Student: The target is a bacterial 4Fe-4S ferredoxin-type domain-containing protein.

Target sequence: MSNEIVEVDFQLPAIKVINHLCKGCGLCIEHCPKNCIEFSGKFNQLGYDYAQYNGEGCTGCSICFYACPEPGAIEVYKKVKGE

Starting minibinder: PEIIVALPPEVGGRKIYIIIRIDENNIATKRQATEEEYYRFVDDPEEAERRARRVIEKYGIDIPQ

This is the structural model for those sequences.
């Protein structure tokens, strides 16, 4: 078993919730067609149960990004084919 | 890395400033920017919008209607 630190590709597509910007409205969870976002059960410094990506299932559709009312609270990551 | 900015359609009557960054591994990051952050990256909004549209089409990045 190797104990080396491994640079691992994310499983892409993925999203990331910026914890301290989330106000726990749940819109991203409700609108995710793959149900890959959940409430963390943890509270940020504003006292909100912030959302988090559960680590698998994302298609990169960006529905959660546009549903979120908090500017910058969600980032979408996608591998693109290009030059 | 390439930084590309687009103004998507209004959502609920407000403009959303989007920054798309594509790194050397062809990983695109889409995030919303504040208006202040957007204007720090963009000197010419019309040219930035044209550039963003070309990149979105080239790489097949989704923009909701």
């Amino acid at each position: 078993m190797s104990n080396e630190i491994v640079e691992v590709d994310f499983q892409l597509p993925a999203i990331k919730v910026i914890n301290h910007l989330c106000k726990g409205c749940g819109l991203c969870i409700e609108h995710c067609p793959k149900n890959c976002i959940e409430f963390s059960g943890k509270f940020n410094q504003l006292g909100y149960d912030y959302a988090q990506y559960n680590g698998e299932g994302c298609t990169g559709c960006s529905i959660c990004f546009y549903a979120c009312p908090e500017p910058g609270a969600i980032e979408v990551y996608k591998k693109v084919k290009g030059e | 890395p390439e930084i590309i900015v687009a103004l998507p359609p209004e959502v609920g009557g407000r403009k959303i400033y989007i920054i798309i960054r594509i790194d050397e591994n062809n990983i695109a990051t889409k995030r919303q920017a504040t208006e202040e952050e957007y204007y720090r990256f963009v000197d010419d909004p019309e040219e930035a919008e044209r550039r963003a549209r070309r990149v979105i089409e080239k790489y097949g990045i989704d923009i909701p209607q």

Tutor: All structures and binding effects here are computed predictions, which only experiments could confirm.

Student: How does the binder mutation K30L change binding?

Tutor: Predicted binding stays about level with the starting design, our first reference. On binder strand 3, leucine gives up lysine's hydrogen bond to target S62 and its contact with F65. The backbone hydrogen bond to target V76 survives and may matter more.

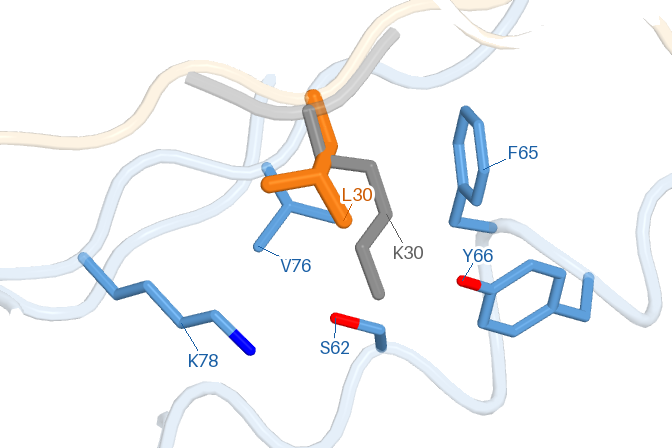
K30L beside target S62, F65 and V76, with the old side chain gray, the new one orange and target residues blue. Throughout, dashed lines are the polar contacts of just the one model drawn; the text counts only contacts that most of the models share.

Student: What's the effect of A28W?

Tutor: Strongly negative, in the prediction. Alanine pairs its backbone with target K78, whereas the tryptophan variant cannot be placed reliably on the target. The large ring probably doesn't fit where the strands meet.

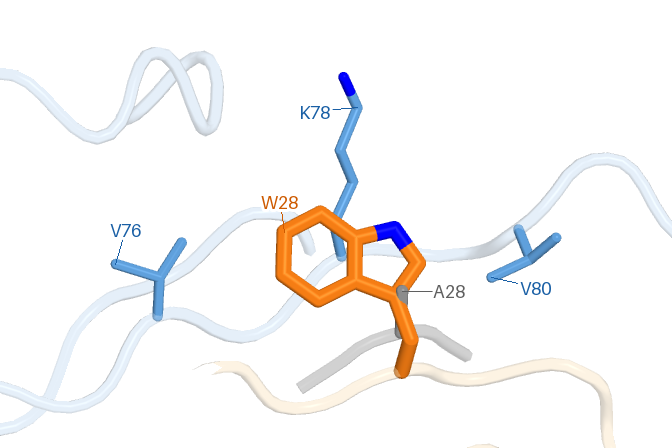
A28W with target V76, K78 and V80.

Student: Does T29V bind more tightly or more loosely than the reference?

Tutor: More tightly, as modelled, and it becomes the reference. Threonine rests against target Y77; valine, similar in shape but lacking the hydroxyl, also touches E75. That added contact may help in this setting.

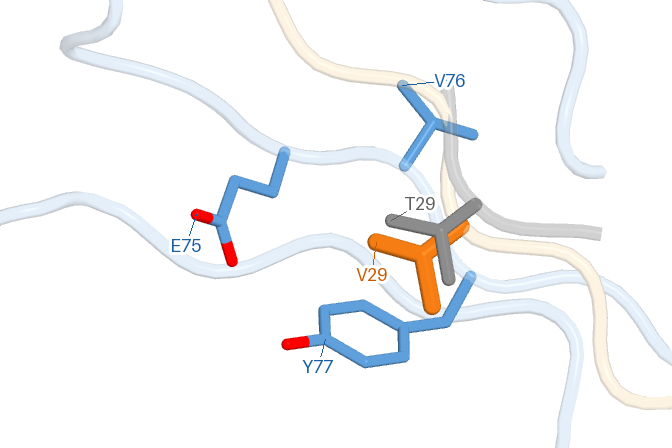
T29V with target E75, V76 and Y77.

Student: If D62P were built, would it beat the reference?

Tutor: Probably not; it is expected to fall far short. This loop aspartate forms a salt bridge with target K78, which proline only grazes. Losing the charge pair without a replacement is a plausible cause.

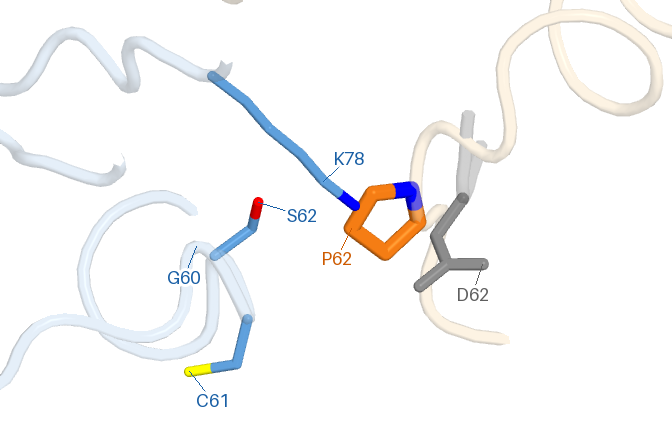
D62P with target C61, S62 and K78.

Student: If we swap in N26R, does the binder hold on differently?

Tutor: Yes, its predicted hold is much weaker. Asparagine pairs its backbone with target V80 and touches V80 and G82; with arginine, no dependable binding arrangement emerges. A long, positive side chain may be unwelcome near target K78 and K81.

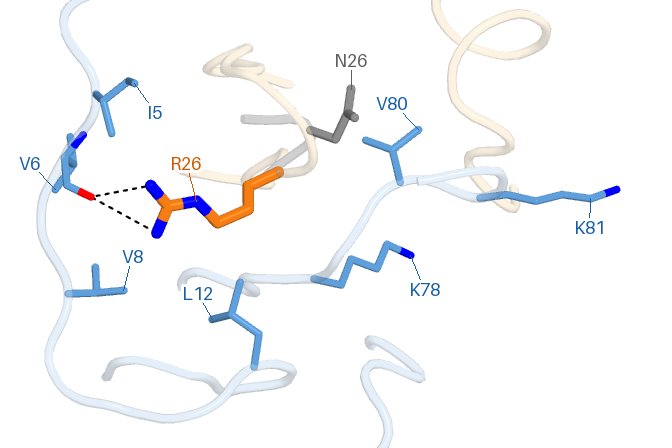
N26R with target L12, K78, V80 and K81.

Student: Does P9V make it a weaker binder?

Tutor: Stronger, in fact, by prediction, so this is the new reference. Neither residue on strand 1 consistently reaches the target, but binder Q32 gains a backbone hydrogen bond with target G72, and binder T34 meets target P71. The benefit seems indirect.

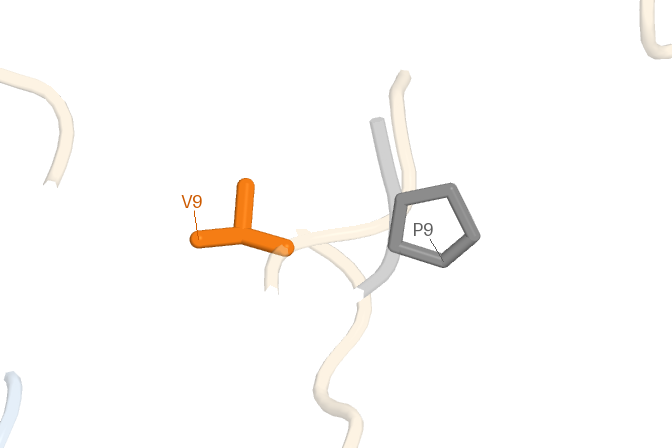
P9V, with no target residue close enough to draw.

Student: How does E57A change binding?

Tutor: It leaves computed binding about as is. Neither glutamate nor alanine engages the target from this spot on helix 2.

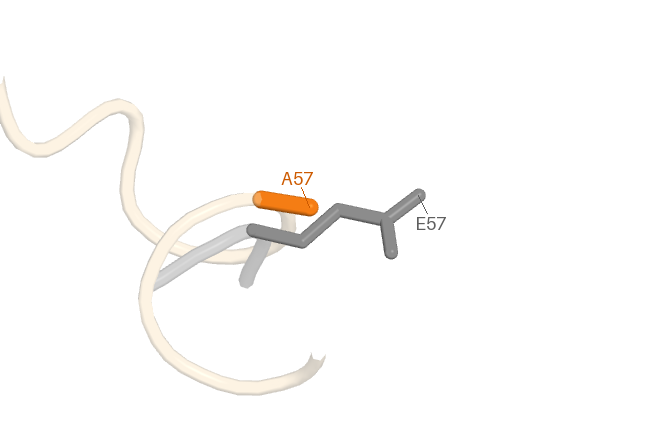
E57A, with no target residue nearby.

Student: What's the effect of K30I?

Tutor: Neutral, as modelled. Isoleucine loses lysine's hydrogen bonds to target S62 and Y66, but still touches F65 and V76 and keeps the backbone pairing. The contacts gained with P9V also disappear, which suggests they are dispensable too.

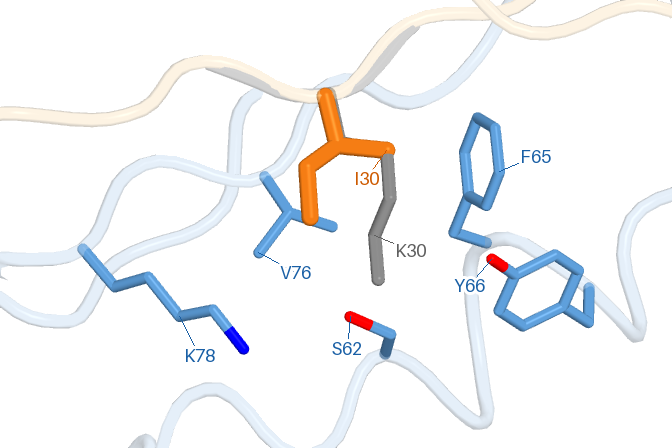
K30I with target S62, F65, Y66 and V76.

Student: Is V29I tighter or looser than the reference?

Tutor: Neither; it is predicted to bind about as well. Both side chains lie against target Y77, and the extra carbon finds no new partner.

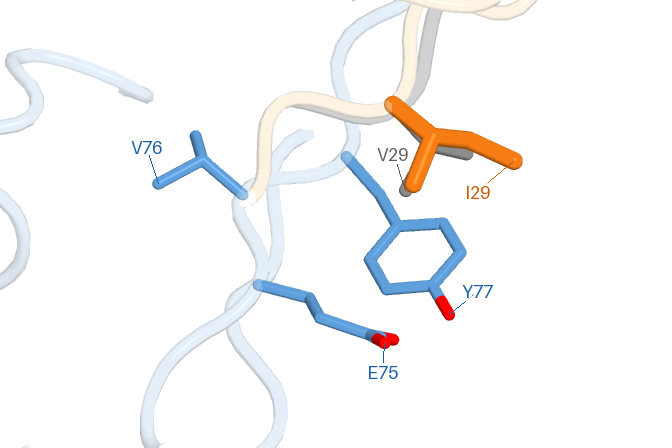
V29I with target E75, V76 and Y77.

Student: Would a Y59F variant beat the reference?

Tutor: Probably not; they come out even in the prediction. Either ring on helix 2 contacts target V80 and G82, so the hydroxyl appears unnecessary.

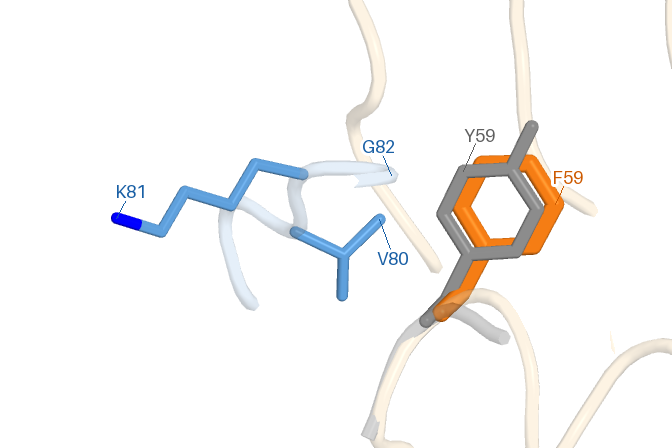
Y59F with target V80, K81 and G82.

Student: If we swap in L7M, K30L and D62P together, does the hold change?

Tutor: Yes, the modelled hold improves, and all three enter the reference. Position 7 stays off the interface. L30 loses lysine's side-chain hydrogen bonds but nestles against target F65, Y66 and V76, a hydrophobic patch suited to leucine. P62 keeps a backbone hydrogen bond to target Y66 and adds contacts with C61 and S62.

Elsewhere, binder R14 gains a hydrogen bond to the target's C68 backbone, and binder K58 and Y59 reach target E83 and K81, respectively. Binder I18 leaves target Y66, and the contacts gained with P9V go. Unlike in the earlier D62P variant, the aspartate being replaced has no salt bridge to lose, which may explain why proline is now tolerated. No single mutation can be given the credit.

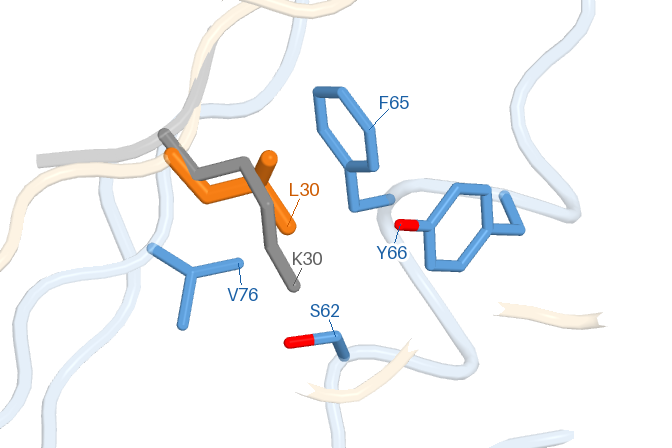
K30L with target S62, F65, Y66 and V76.

Student: Do V11L, I63Q and P64L together weaken the binder?

Tutor: Yes, it is predicted to be weaker. Positions 11 and 64 still contact target Y66, and 63 still skims it. However, binder R14 loses its bond to target C68, and binder A28 and K58 part from target V80 and E83. The changes around Y66 may shift the wider interface, though the blame can't be divided.

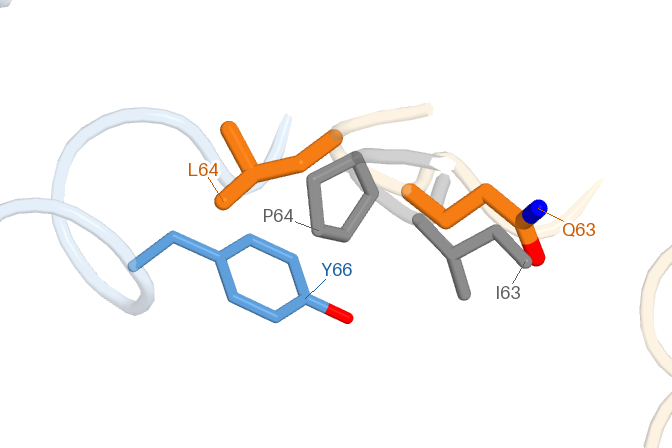
P64L and I63Q with target Y66.

Student: How does Y38F change binding?

Tutor: Expected binding stays much the same. With or without its hydroxyl, this helix 1 ring makes no lasting contact with the target.

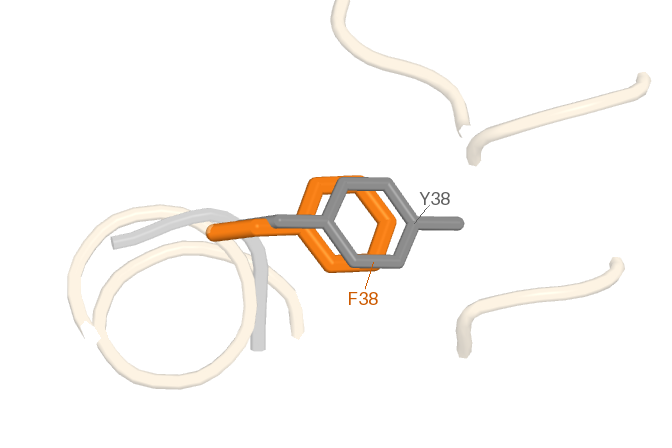
Y38F, with no target residue in drawing range.

Student: What's the effect of E57A on the present reference?

Tutor: Neutral again, as computed. Both residues remain clear of the target, so this charge seems to contribute little.

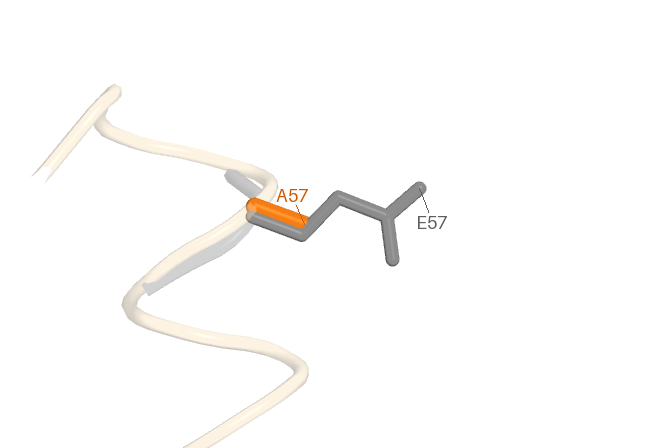
E57A, with no target residue close enough to show.

Student: Does the variant with V11I, I16L and A28V bind more tightly or more loosely?

Tutor: More loosely, the prediction says. I11 still meets target Y66, but L16 only brushes the ring that I16 sits against. V28 retains the backbone bond to target K78 and the contact with V80, while binder N25 loses its backbone hydrogen bond to target K79. Poorer packing or a loosened strand end could be responsible, but no mutation is isolated.

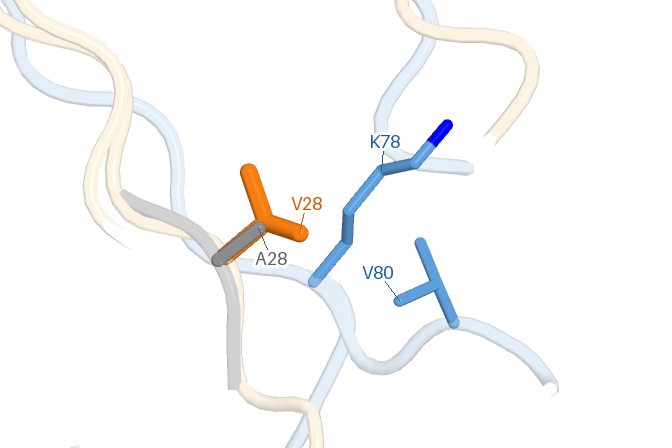
A28V with target K78 and V80.

Student: Would N26E, if built, beat the reference?

Tutor: Probably not; their predicted binding is similar. Glutamate preserves both backbone pairing and contact with target V80, although binder K58 loses target E83. Set beside N26R, this suggests that the lysine-rich target stretch accepts a negative side chain more readily than a long, positive one.

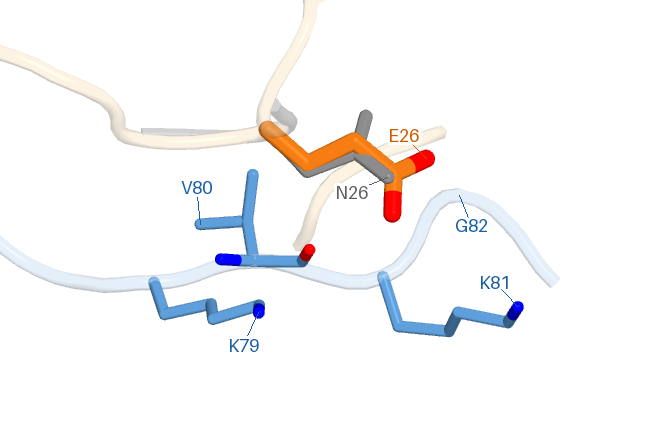
N26E with target K79, V80 and K81.

Student: With V29F, Y59D and P64W swapped in, does the binder hold on differently?

Tutor: Yes, it loses much of its modelled hold. F29 touches target E75 as well as Y77, and W64 stays on Y66, but D59 keeps only V80, losing K81. Binder G60 gains a backbone hydrogen bond to target K78, while binder R14, L30 and R31 lose target C68, Y66 and E75, respectively. A charge beside hydrophobic V80 may be costly, or the two large rings may disturb the fit.

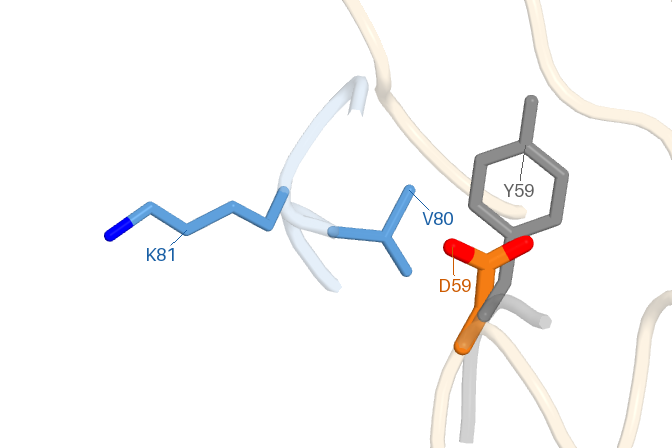
Y59D with target V80 and K81.

Student: Does going back with V29T weaken the binder?

Tutor: Not weaker, just about equivalent in the prediction. Both residues contact target Y77, and binder G60 gains a backbone hydrogen bond to target K78. Valine's earlier advantage seems to depend on context; in this reference it no longer touches target E75.

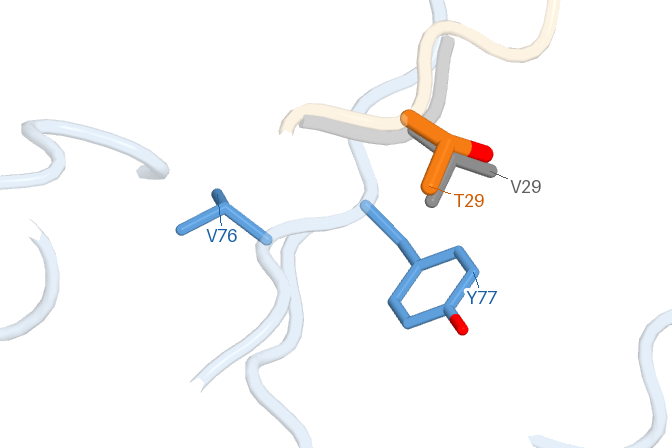
V29T with target V76 and Y77.

Student: How does I63P change binding?

Tutor: It erodes predicted binding. Either residue hardly reaches target Y66, yet binder P62 loses target S62, and binder A28 and K58 lose target V80 and E83. A third consecutive proline may restrict the loop to a less suitable shape.

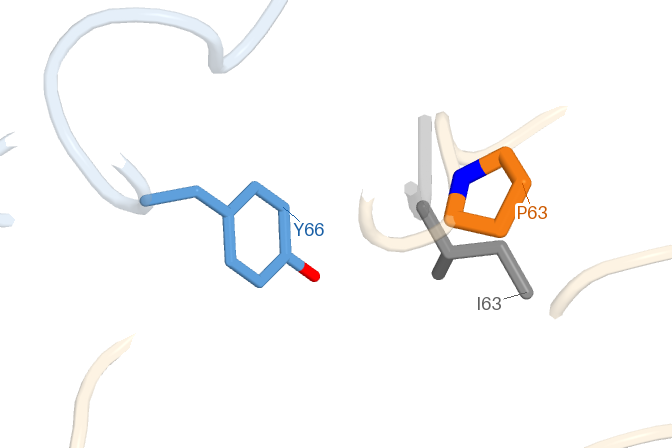
I63P with target Y66.

Student: Which design comes out best overall?

Tutor: The one carrying L7M, P9V, T29V, K30L and D62P. It is predicted to bind far better than the start, with a confidently modelled interface.

Final sequence: PEIIVAMPVEVGGRKIYIIIRIDENNIAVLRQATEEEYYRFVDDPEEAERRARRVIEKYGIPIPQ

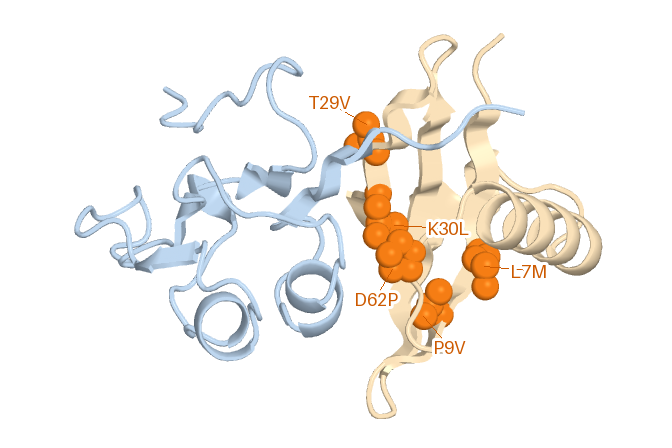
The final complex, with the target pale blue, the binder pale orange and side chains that differ from the start as orange spheres.

Student: What does this target want from a binder?

Tutor: The predictions favor a strand whose positions 26, 28 and 30 pair backbones with target V80, K78 and V76. That strand does well with asparagine or glutamate at 26, a small alanine at 28, and valine, isoleucine or threonine at 29, against target Y77. Leucine at 30 suits the target's F65 and Y66 patch, though it brings no gain alone.

Around that patch, the favored binder keeps nonpolar V11, I16, I18 and P64, with R14 bonding to the target backbone and P62 against target C61 and S62. An aromatic ring at 59 covers target V80.

The predictions argue against great bulk at 28, arginine at 26, proline at 63, and removing D62 while it forms a salt bridge. Aspartate at 59 and reshaped side chains around target Y66 also look risky, though that evidence comes only from combined mutations.